Interviewer: The target is a DUF1905 domain-containing protein from Bacillota: MRINMSKEFNAVLQKLEGKMEWIVFYIPFSIEEEYRTRSRFNVQAIIDGHPFSGTLLPSKNGHYMVYNKKIKSICKKEIGDSIHVVLKPDVQERVLDIPNYILEKIRSNPIANSRFNELPYYIKREEINKIEESKKEETKIRRLEKLIQRLTNNI

The starting antibody Fv, numbered sequentially along each chain, is: VH: QVQLVQSEAEVKKPGSSVKVSCKASGGSFNYAIFSWVRQAPGQGLEWMGGIGTLTGSTNYAQKFQGRVTITADKSTSTAYMELSSLRSEDTAVYYCARESSGKKKRRGIPLEYWGQGTLVTVSS VL: DIQMTQSPSSLSASVGDRVTITCRASQSVSFLLNWYQQKPGKAPKLLIYAASRLQSGVPSRFSGSGSGTDFTLTISSLQPEDFATYYCQQAQYYGWTFGQGTKVEIK

This is the structural model for those sequences.
């Protein structure tokens, strides 16, 4: 797999097939063959020379990227127009937005802090989401305390 | 206004390589997508691969993967196609072509501009 | 891989005849279908792009139609200079697949 190789191509803005009213462009090559995935795939895209972050979404007609309002306001192209595209995988580390009350609690326990920071990004996100699912403050605090216990259980 | 001028015809022996050039003029070389298309005598058109001039990113037809190398030189506005391990069935006219791109309300991405073709003859 | 199949492979017609050439894709290529004319010893020339749009400088007797998988090139009144081979080509998926060509001969 050539994760860091860019791909350069022309594409045409089309209406997404189906009942969605999105404007999209289809990727003219197989994402599965190039990047070994059939699911959504994060990219940095340079469209008509302008950089964007985006996600390739799977469909029966191949992967596509949404040509959203932000991209349209900059590139000023419409359905039927061609665009010049450079894509590359978005392999940069994602910054996780952690609520302060969670971050402060984790940081106050050195063992929990070390072990939390060693977790993969998606595991960190899952743990934060479990705490934030509840709208009740006391439930959030209880779930955070259980996270700290799990992070420290193997001392 | 875009003109694509290719290198002269060549005669090659089996097992050798050929490198065909395609010099572009009369338009921007940046943001261009070039394709190479060949045609054996009495046969149809066959896409071999292409290149984006901004990054040098290539796409090759599976049939030619491993034997074809396509490059571009921005400083001379020239695209190249090199085909290795030549066989007699590689005897063909080789065309370069440039996609249309970048124009508002231009629908589609046709091969709008073509070179004159380069005959490559592979004979023992 | 997208297969592009043209019909017929060859035809003979008289000046003034209406000529129809069809092109079928093995899966949908939306409207991203081009037609080229090639005369002996010459590079292909773009006639029709995006299924139905006439390239600048191409006579109005040429027209294209279709979308998805089925496409047609029509010459409304064949002229002597229309002796050529015609190719369809899809531009939805890399591999820029061409049809096998249709040779048109003038009687």
């Amino acid at each position: 797999m050539r994760i860091n190789m860019s791909k350069e191509f022309n594409a045409v803005l089309q209406k997404l097939e189906g009942k969605m009213e999105w404007i999209v462009f289809y990727i003219p090559f197989s994402i599965e063959e190039e990047y070994r995935t059939r699911s959504r795939f994060n990219v940095q895209a340079i469209i008509d020379g302008h950089p964007f972050s985006g996600t390739l979404l799977p469909s029966k007609n191949g992967h596509y990227m949404v040509y959203n309002k932000k991209i349209k306001s900059i590139c000023k192209k419409e359905i039927g127009d061609s665009i010049h595209v450079v894509l590359k995988p978005d392999v940069q580390e994602r910054v996780l937005d952690i609520p302060n009350y969670i971050l402060e609690k984790i940081r106050s326990n050195p063992i929990a802090n070390s072990r939390f920071n060693e977790l993969p990004y998606y595991i960190k996100r899952e743990e934060i989401n479990k705490i934030e699912e509840s709208k009740k403050e006391e439930t959030k605090i209880r779930r955070l305390e259980k996270l700290i216990q799990r992070l420290t259980n193997n001392i | 206004q875009v003109q694509l001028v290719q290198s002269e015809a060549e005669v090659k022996k089996p097992g050798s390589s050929v490198k065909v050039s395609c010099k572009a003029s009369g338009g921007s070389f940046n943001y261009a997508i070039f394709s190479w298309v060949r045609q054996a005598p009495g046969q149809g058109l066959e896409w071999m691969g292409g290149i984006g001039t901004l990054t040098g990113s290539t796409n090759y037809a599976q049939k030619f993967q491993g034997r074809v190398t396509i490059t571009a030189d921005k400083s001379t506005s020239t695209a190249y196609m090199e085909l290795s391990s030549l066989r007699s069935e590689d005897t063909a006219v080789y065309y370069c072509a440039r996609e249309s791109s970048g124009k508002k309300k231009r629908r589609g991405i046709p091969l709008e501009y073509w070179g004159q073709g380069t005959l490559v003859t592979v004979s023992s | 891989d997208i297969q592009m199949t043209q019909s017929p492979s060859s035809l003979s017609a008289s000046v003034g005849d209406r000529v129809t050439i069809t092109c079928r894709a093995s899966q949908s290529v939306s409207f991203l279908l081009n037609w080229y004319q090639q005369k002996p010893g010459k590079a292909p020339k773009l006639l029709i792009y995006a299924a139905s749009r006439l390239q600048s400088g191409v006579p109005s007797r040429f027209s294209g139609s279709g979308s998805g998988t089925d496409f047609t090139l029509t010459i409304s009144s064949l002229q002597p200079e229309d002796f050529a081979t015609y190719y369809c080509q899809q531009a939805q998926y890399y591999g820029w697949t061409f049809g096998q060509g249709t040779k048109v001969e003038i009687k």

Designer: Every structure and binding outcome here is a prediction, with no experimental measurement behind it.

Interviewer: How does the variant with heavy S28T and R107K rank against the starting baseline?

Designer: Level in predicted binding, so neither mutation is kept. Heavy position 28 has no steady target contact either way. In CDR-H3, Arg107 rests on target Gly80, while lysine also hydrogen-bonds to the Ile79 backbone and forms a salt bridge with Asp81. Elsewhere, light Tyr93 loses its bond to target Asn61.

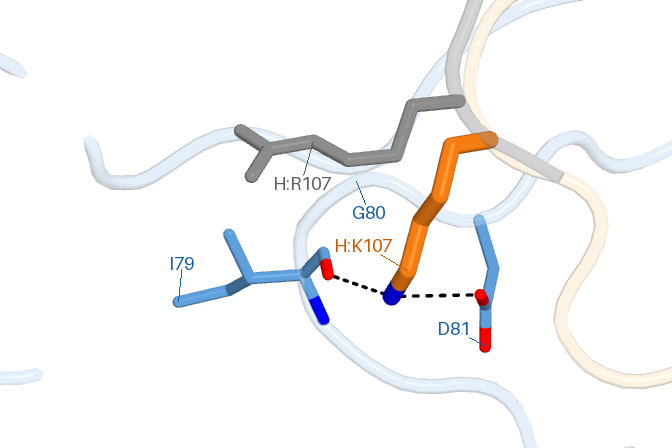
Heavy R107K beside target Ile79, Gly80 and Asp81, with the old side chain gray, the new one orange and target residues blue. Dashes in these pictures mark polar contacts in a single prediction; only those that persist from model to model count as bonds in the text.

Interviewer: Is the variant with heavy S57L and G102K predicted to bind more strongly?

Designer: No, it appears far weaker and cannot be placed reliably. In the baseline, CDR-H2 Ser57 hydrogen-bonds to the backbone of target Ser6 and Glu8, and Gly102 bonds through its backbone to target Ser82. Leucine lacks the hydroxyl and lysine adds bulk, so either could be responsible.

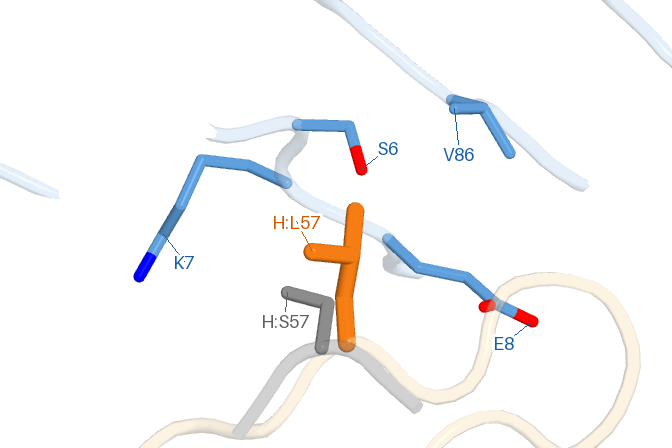
Heavy S57L, laid onto the baseline pose, near target Ser6, Lys7 and Glu8.

Interviewer: Are light Q92F and Y94F tolerated without loss of affinity?

Designer: Yes, and predicted affinity even improves, making this the new baseline. In CDR-L3, position 92 trades a hydrogen bond to target Gln14 for contact with Tyr26. Phe94 keeps tyrosine's contacts with target Phe9, Pro28 and Phe29, including the backbone bond to Pro28, and light Tyr93 now leans on Pro28 and Phe29. This nonpolar patch plausibly suits aromatic rings, though neither mutation is isolated.

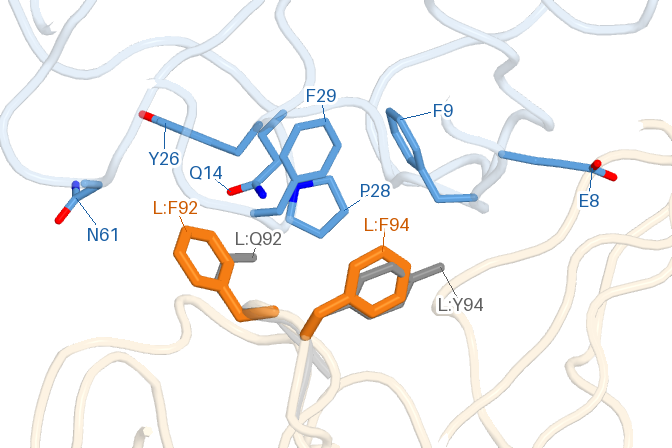
Light Q92F and Y94F among target Phe9, Gln14, Tyr26, Pro28 and Phe29.

Interviewer: Would heavy Y31I with light Y93F count as affinity maturation?

Designer: No, predicted affinity stays flat, and the baseline stands. In CDR-H1, Ile31 keeps tyrosine's contact with target His84 but not Gly49. Light Phe93 still lies against target Pro28, Phe29 and Ser30, giving up the hydrogen bond to the Ser30 backbone. Backbone bonds along CDR-H3 also rearrange.

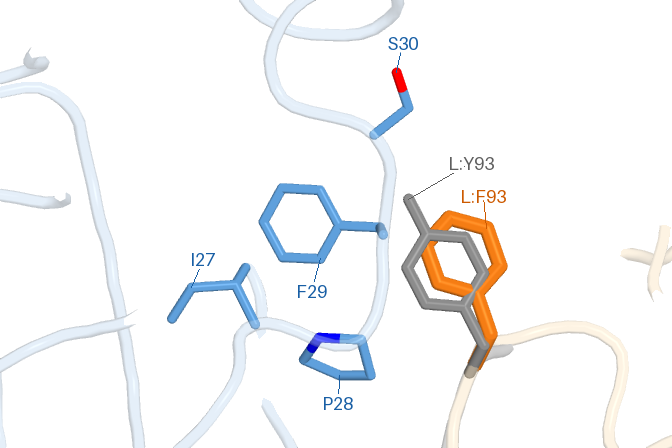
Light Y93F beside target Pro28, Phe29 and Ser30.

Interviewer: What is the verdict on heavy S57Y with I109Q?

Designer: Strongly detrimental in the prediction, with no dependable binding arrangement. Tyrosine may be too large for Ser57's place against target Lys7 and Glu8. Glutamine also puts a polar group where CDR-H3 Ile109 meets target Asn10 and Val12.

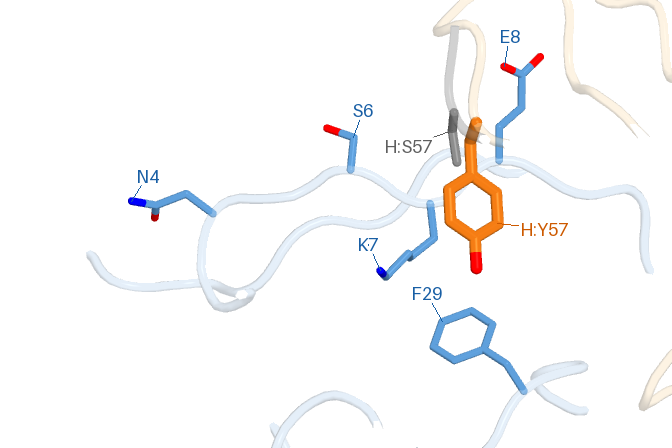
Heavy S57Y near target Ser6, Lys7 and Glu8.

Interviewer: Suppose I claim that heavy S100P with light Y93F binds better than the baseline. Do you agree?

Designer: I disagree; it is predicted to be about equal and is not kept. Heavy Ser100 only grazes target Asn10, whereas Pro100 makes a backbone hydrogen bond to it. Light Phe93 again keeps the ring contacts without the bond to target Ser30. Heavy Arg107 gains a salt bridge to target Asp81, yet the added contacts bring no clear benefit.

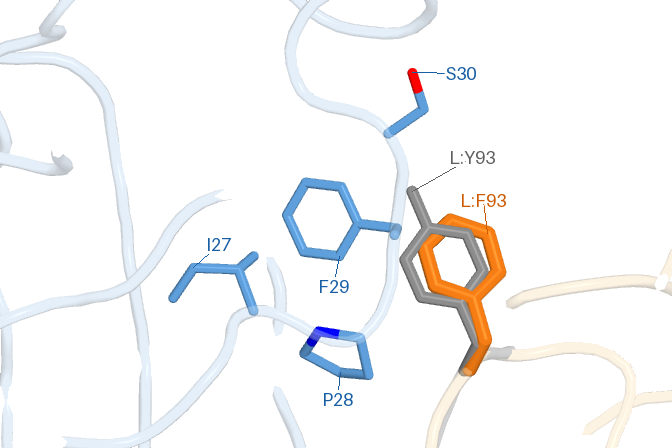
Light Y93F against the target loop from Ile27 to Ser30.

Interviewer: Where does heavy I33V with E99Y rank?

Designer: Far below the baseline in predicted binding. In CDR-H1, the shorter Val33 keeps target Phe9 but loses Glu8. In CDR-H3, Glu99 hydrogen-bonds to target Asn10, which tyrosine merely brushes. Heavy Ser57 also loses its bond to the Glu8 backbone, suggesting a looser hold along this target strand.

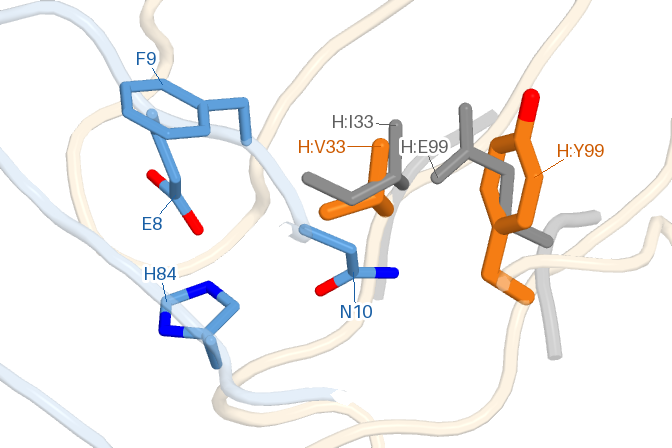
Heavy I33V and E99Y beside target Glu8, Phe9 and Asn10.

Interviewer: Should we expect stronger binding from heavy G108K with light S28N?

Designer: No, it is predicted to be much weaker, and its placement is uncertain. Heavy Gly108 sits just at the surface of target Val12, Gly80 and Ser82, while light Ser28 in CDR-L1 skims Asn61. Such faint contacts explain little, but there may be no room for a long side chain at 108.

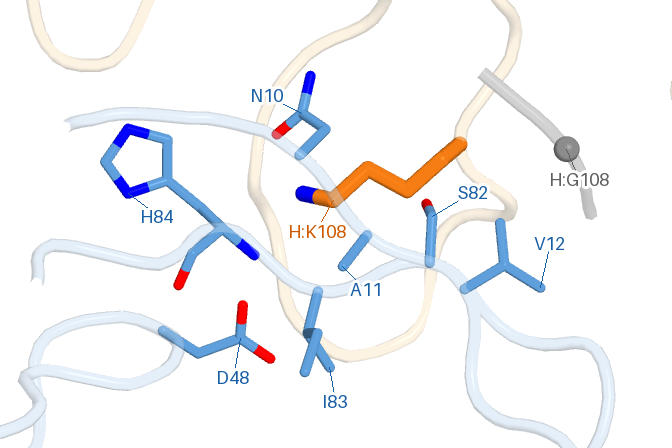
Heavy G108K, laid onto the baseline pose, near target Asn10, Val12 and Ser82.

Interviewer: Can the antibody take heavy S57P and K104R without losing affinity?

Designer: No, predicted affinity falls sharply and no convincing complex emerges. Proline removes Ser57's hydroxyl and constrains the backbone beside target Ser6 to Glu8. Lys104 hardly reaches target Lys77, and arginine keeps its charge, so I suspect the proline more, without proof.

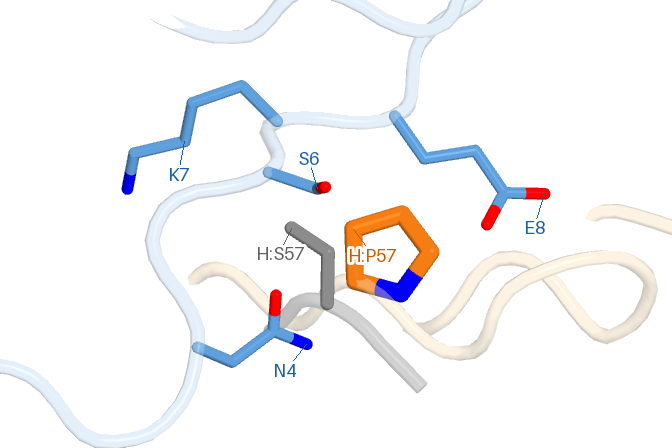
Heavy S57P, laid onto the baseline pose, beside target Ser6, Lys7 and Glu8.

Interviewer: Do heavy Y31Q and I109V mature affinity?

Designer: No, they erode predicted affinity. Gln31 keeps target His84 and loses Gly49, and Val109 keeps Asn10 and loses Val12. Heavy Ser57 also lets go of target Glu8. Isoleucine at 31 also lost Gly49 in a variant that held level, so the lost Val12 and Glu8 contacts may matter more.

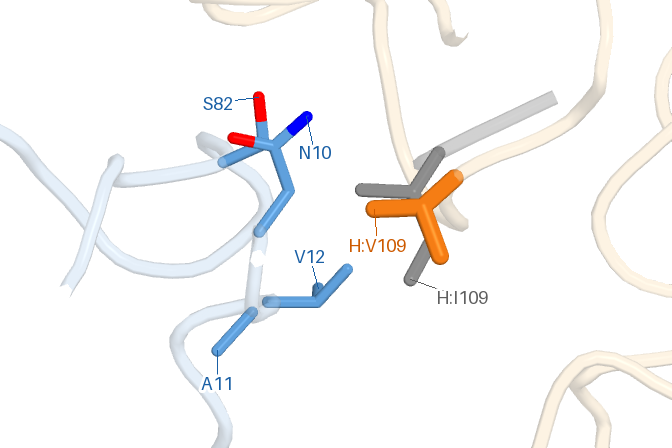
Heavy I109V beside target Asn10 and Val12.

Interviewer: Your verdict on heavy S57L with light Y93T?

Designer: Detrimental, by the prediction. Leu57 lies against target Ser6, Lys7 and Glu8 but makes none of serine's hydrogen bonds. Light Thr93 only brushes target Pro28, where tyrosine covers Pro28, Phe29 and Ser30. CDR-H3 contacts slip too. The drop is smaller than when S57L accompanies G102K, hinting that G102K carries its own cost.

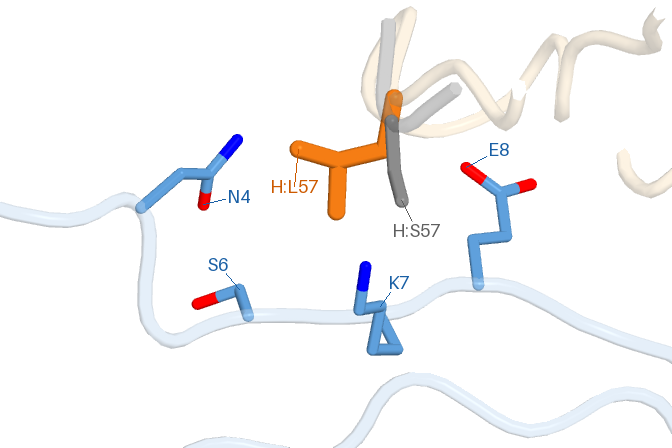
Heavy S57L against target Ser6, Lys7 and Glu8.

Interviewer: Heavy L54G with light F31L makes a better binder: agree or disagree?

Designer: Disagree; it is predicted to bind far worse and finds no trustworthy position. CDR-H2 Leu54 rests on target His84 and bonds through its backbone to Glu8, while CDR-L1 Phe31 covers Val12 and Gln14. Both mutations shrink nonpolar side chains, and glycine may also loosen the loop.

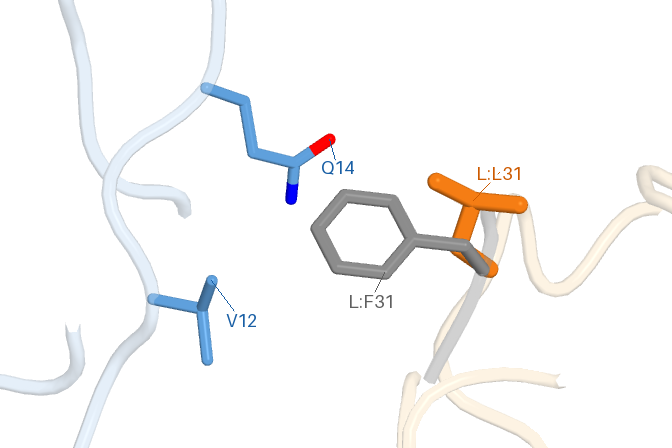
Light F31L, laid onto the baseline pose, near target Val12 and Gln14.

Interviewer: How does heavy G108W with light L32N compare with the baseline?

Designer: It is predicted to rank far below. Where glycine scarcely meets the target, Trp108 presses on Asn10, but heavy Ile109 loses target Asn10 and Val12, and heavy Arg107 loses Gly80. The ring plausibly displaces its neighbors. In CDR-L1, polar Asn32 also gives up leucine's contact with target Val12.

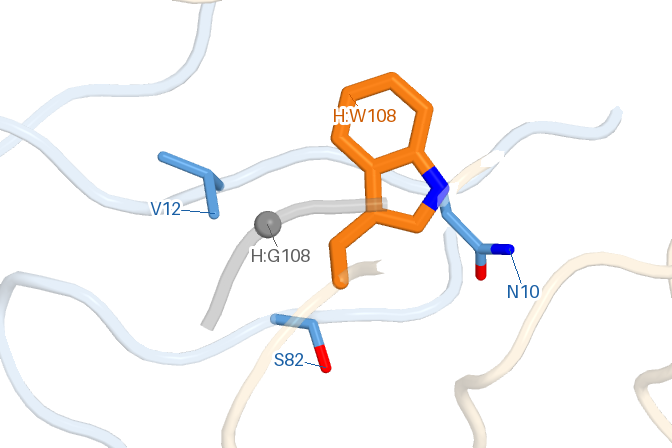
Heavy G108W near target Asn10, Val12 and Ser82.

Interviewer: Is stronger binding predicted for heavy R107K with light Y93F?

Designer: Yes, it appears stronger and becomes the baseline. Lys107 keeps target Gly80 and adds the Ile79 backbone bond and Asp81 salt bridge, while heavy Gly108 gains a backbone bond to Gly80. Light Phe93 keeps its ring contacts but loses the bond to target Ser30. Each mutation has appeared in level variants with other partners, so the gain may depend on the combination or the surrounding sequence.

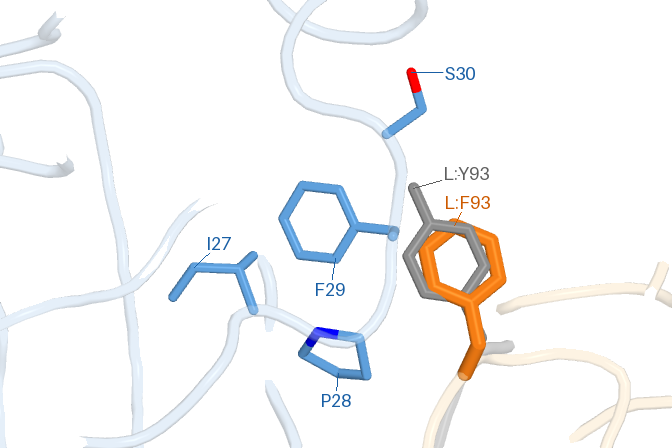
Light Y93F alongside target Pro28, Phe29 and Ser30.

Interviewer: Are heavy S57F and light S30D tolerated?

Designer: No, much predicted affinity is lost. Phe57 still touches target Lys7 and Glu8 but lacks serine's bond to the Glu8 backbone, and nearby heavy Asn59 loses its bond to Lys7. In CDR-L1, Asp30 preserves serine's bond to target Gln14. The contacts point toward position 57, though the new charge could contribute.

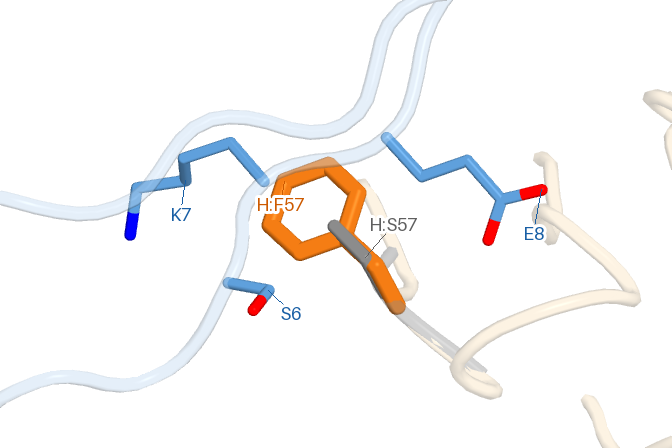
Heavy S57F beside target Ser6, Lys7 and Glu8.

Interviewer: Would you call heavy K103L with light G95P affinity-maturing?

Designer: Yes, predicted affinity improves, and both are kept. Heavy Lys103 only skims target Lys77, whereas leucine settles against Asp48, perhaps also easing repulsion between like charges. Light position 95 has no steady target contact either way, and light Phe94 loses target Phe29. Proline might stiffen CDR-L3, but the credit cannot be divided.

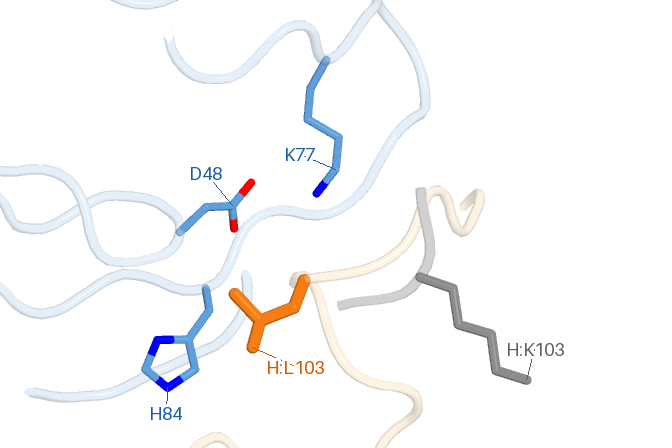
Heavy K103L near target Asp48 and Lys77, with the old binder laid onto the new pose.

Interviewer: Which design is best overall?

Designer: That one, carrying heavy K103L and R107K with light Q92F, Y93F, Y94F and G95P. It is predicted to bind far better than the start, with a confidently modelled interface. Its sequence is: VH: QVQLVQSEAEVKKPGSSVKVSCKASGGSFNYAIFSWVRQAPGQGLEWMGGIGTLTGSTNYAQKFQGRVTITADKSTSTAYMELSSLRSEDTAVYYCARESSGLKKRKGIPLEYWGQGTLVTVSS VL: DIQMTQSPSSLSASVGDRVTITCRASQSVSFLLNWYQQKPGKAPKLLIYAASRLQSGVPSRFSGSGSGTDFTLTISSLQPEDFATYYCQQAFFFPWTFGQGTKVEIK

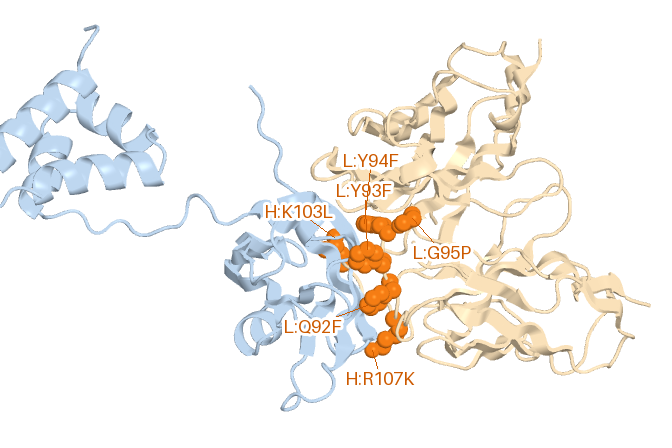
The whole final complex, with the target pale blue, the binder pale orange and side chains that differ from the start as orange spheres.

Interviewer: What does this target want from a binder?

Designer: The mutations come in pairs, so single-position lessons are inferences. Along the target strand from Lys7 to Gln14, the predictions favor well-placed hydrogen bonds: the backbone of heavy 53 to 55 and the small hydroxyl side chains of Thr55 and Ser57 at Glu8, and heavy Glu99 at Asn10. They favor nonpolar cover from heavy Ile33 on target Phe9, heavy Leu54 on His84, and heavy Ile109 with light Phe31 and Leu32 on Val12.

They also favor aromatic rings at light 92 to 94, against target Tyr26, Phe9 and the Pro28 loop, followed by proline. In CDR-H3, they favor leucine at 103 near target Asp48, lysine at 107 facing Asp81, and glycine at 108, with the loop's backbone bonding to target Gly80 and Ser82.

They argue against replacing heavy Ser57 with bulky residues or proline, enlarging heavy Gly102 or Gly108, losing the heavy Glu99 bond, and shrinking or making polar the side chains that cover target Val12.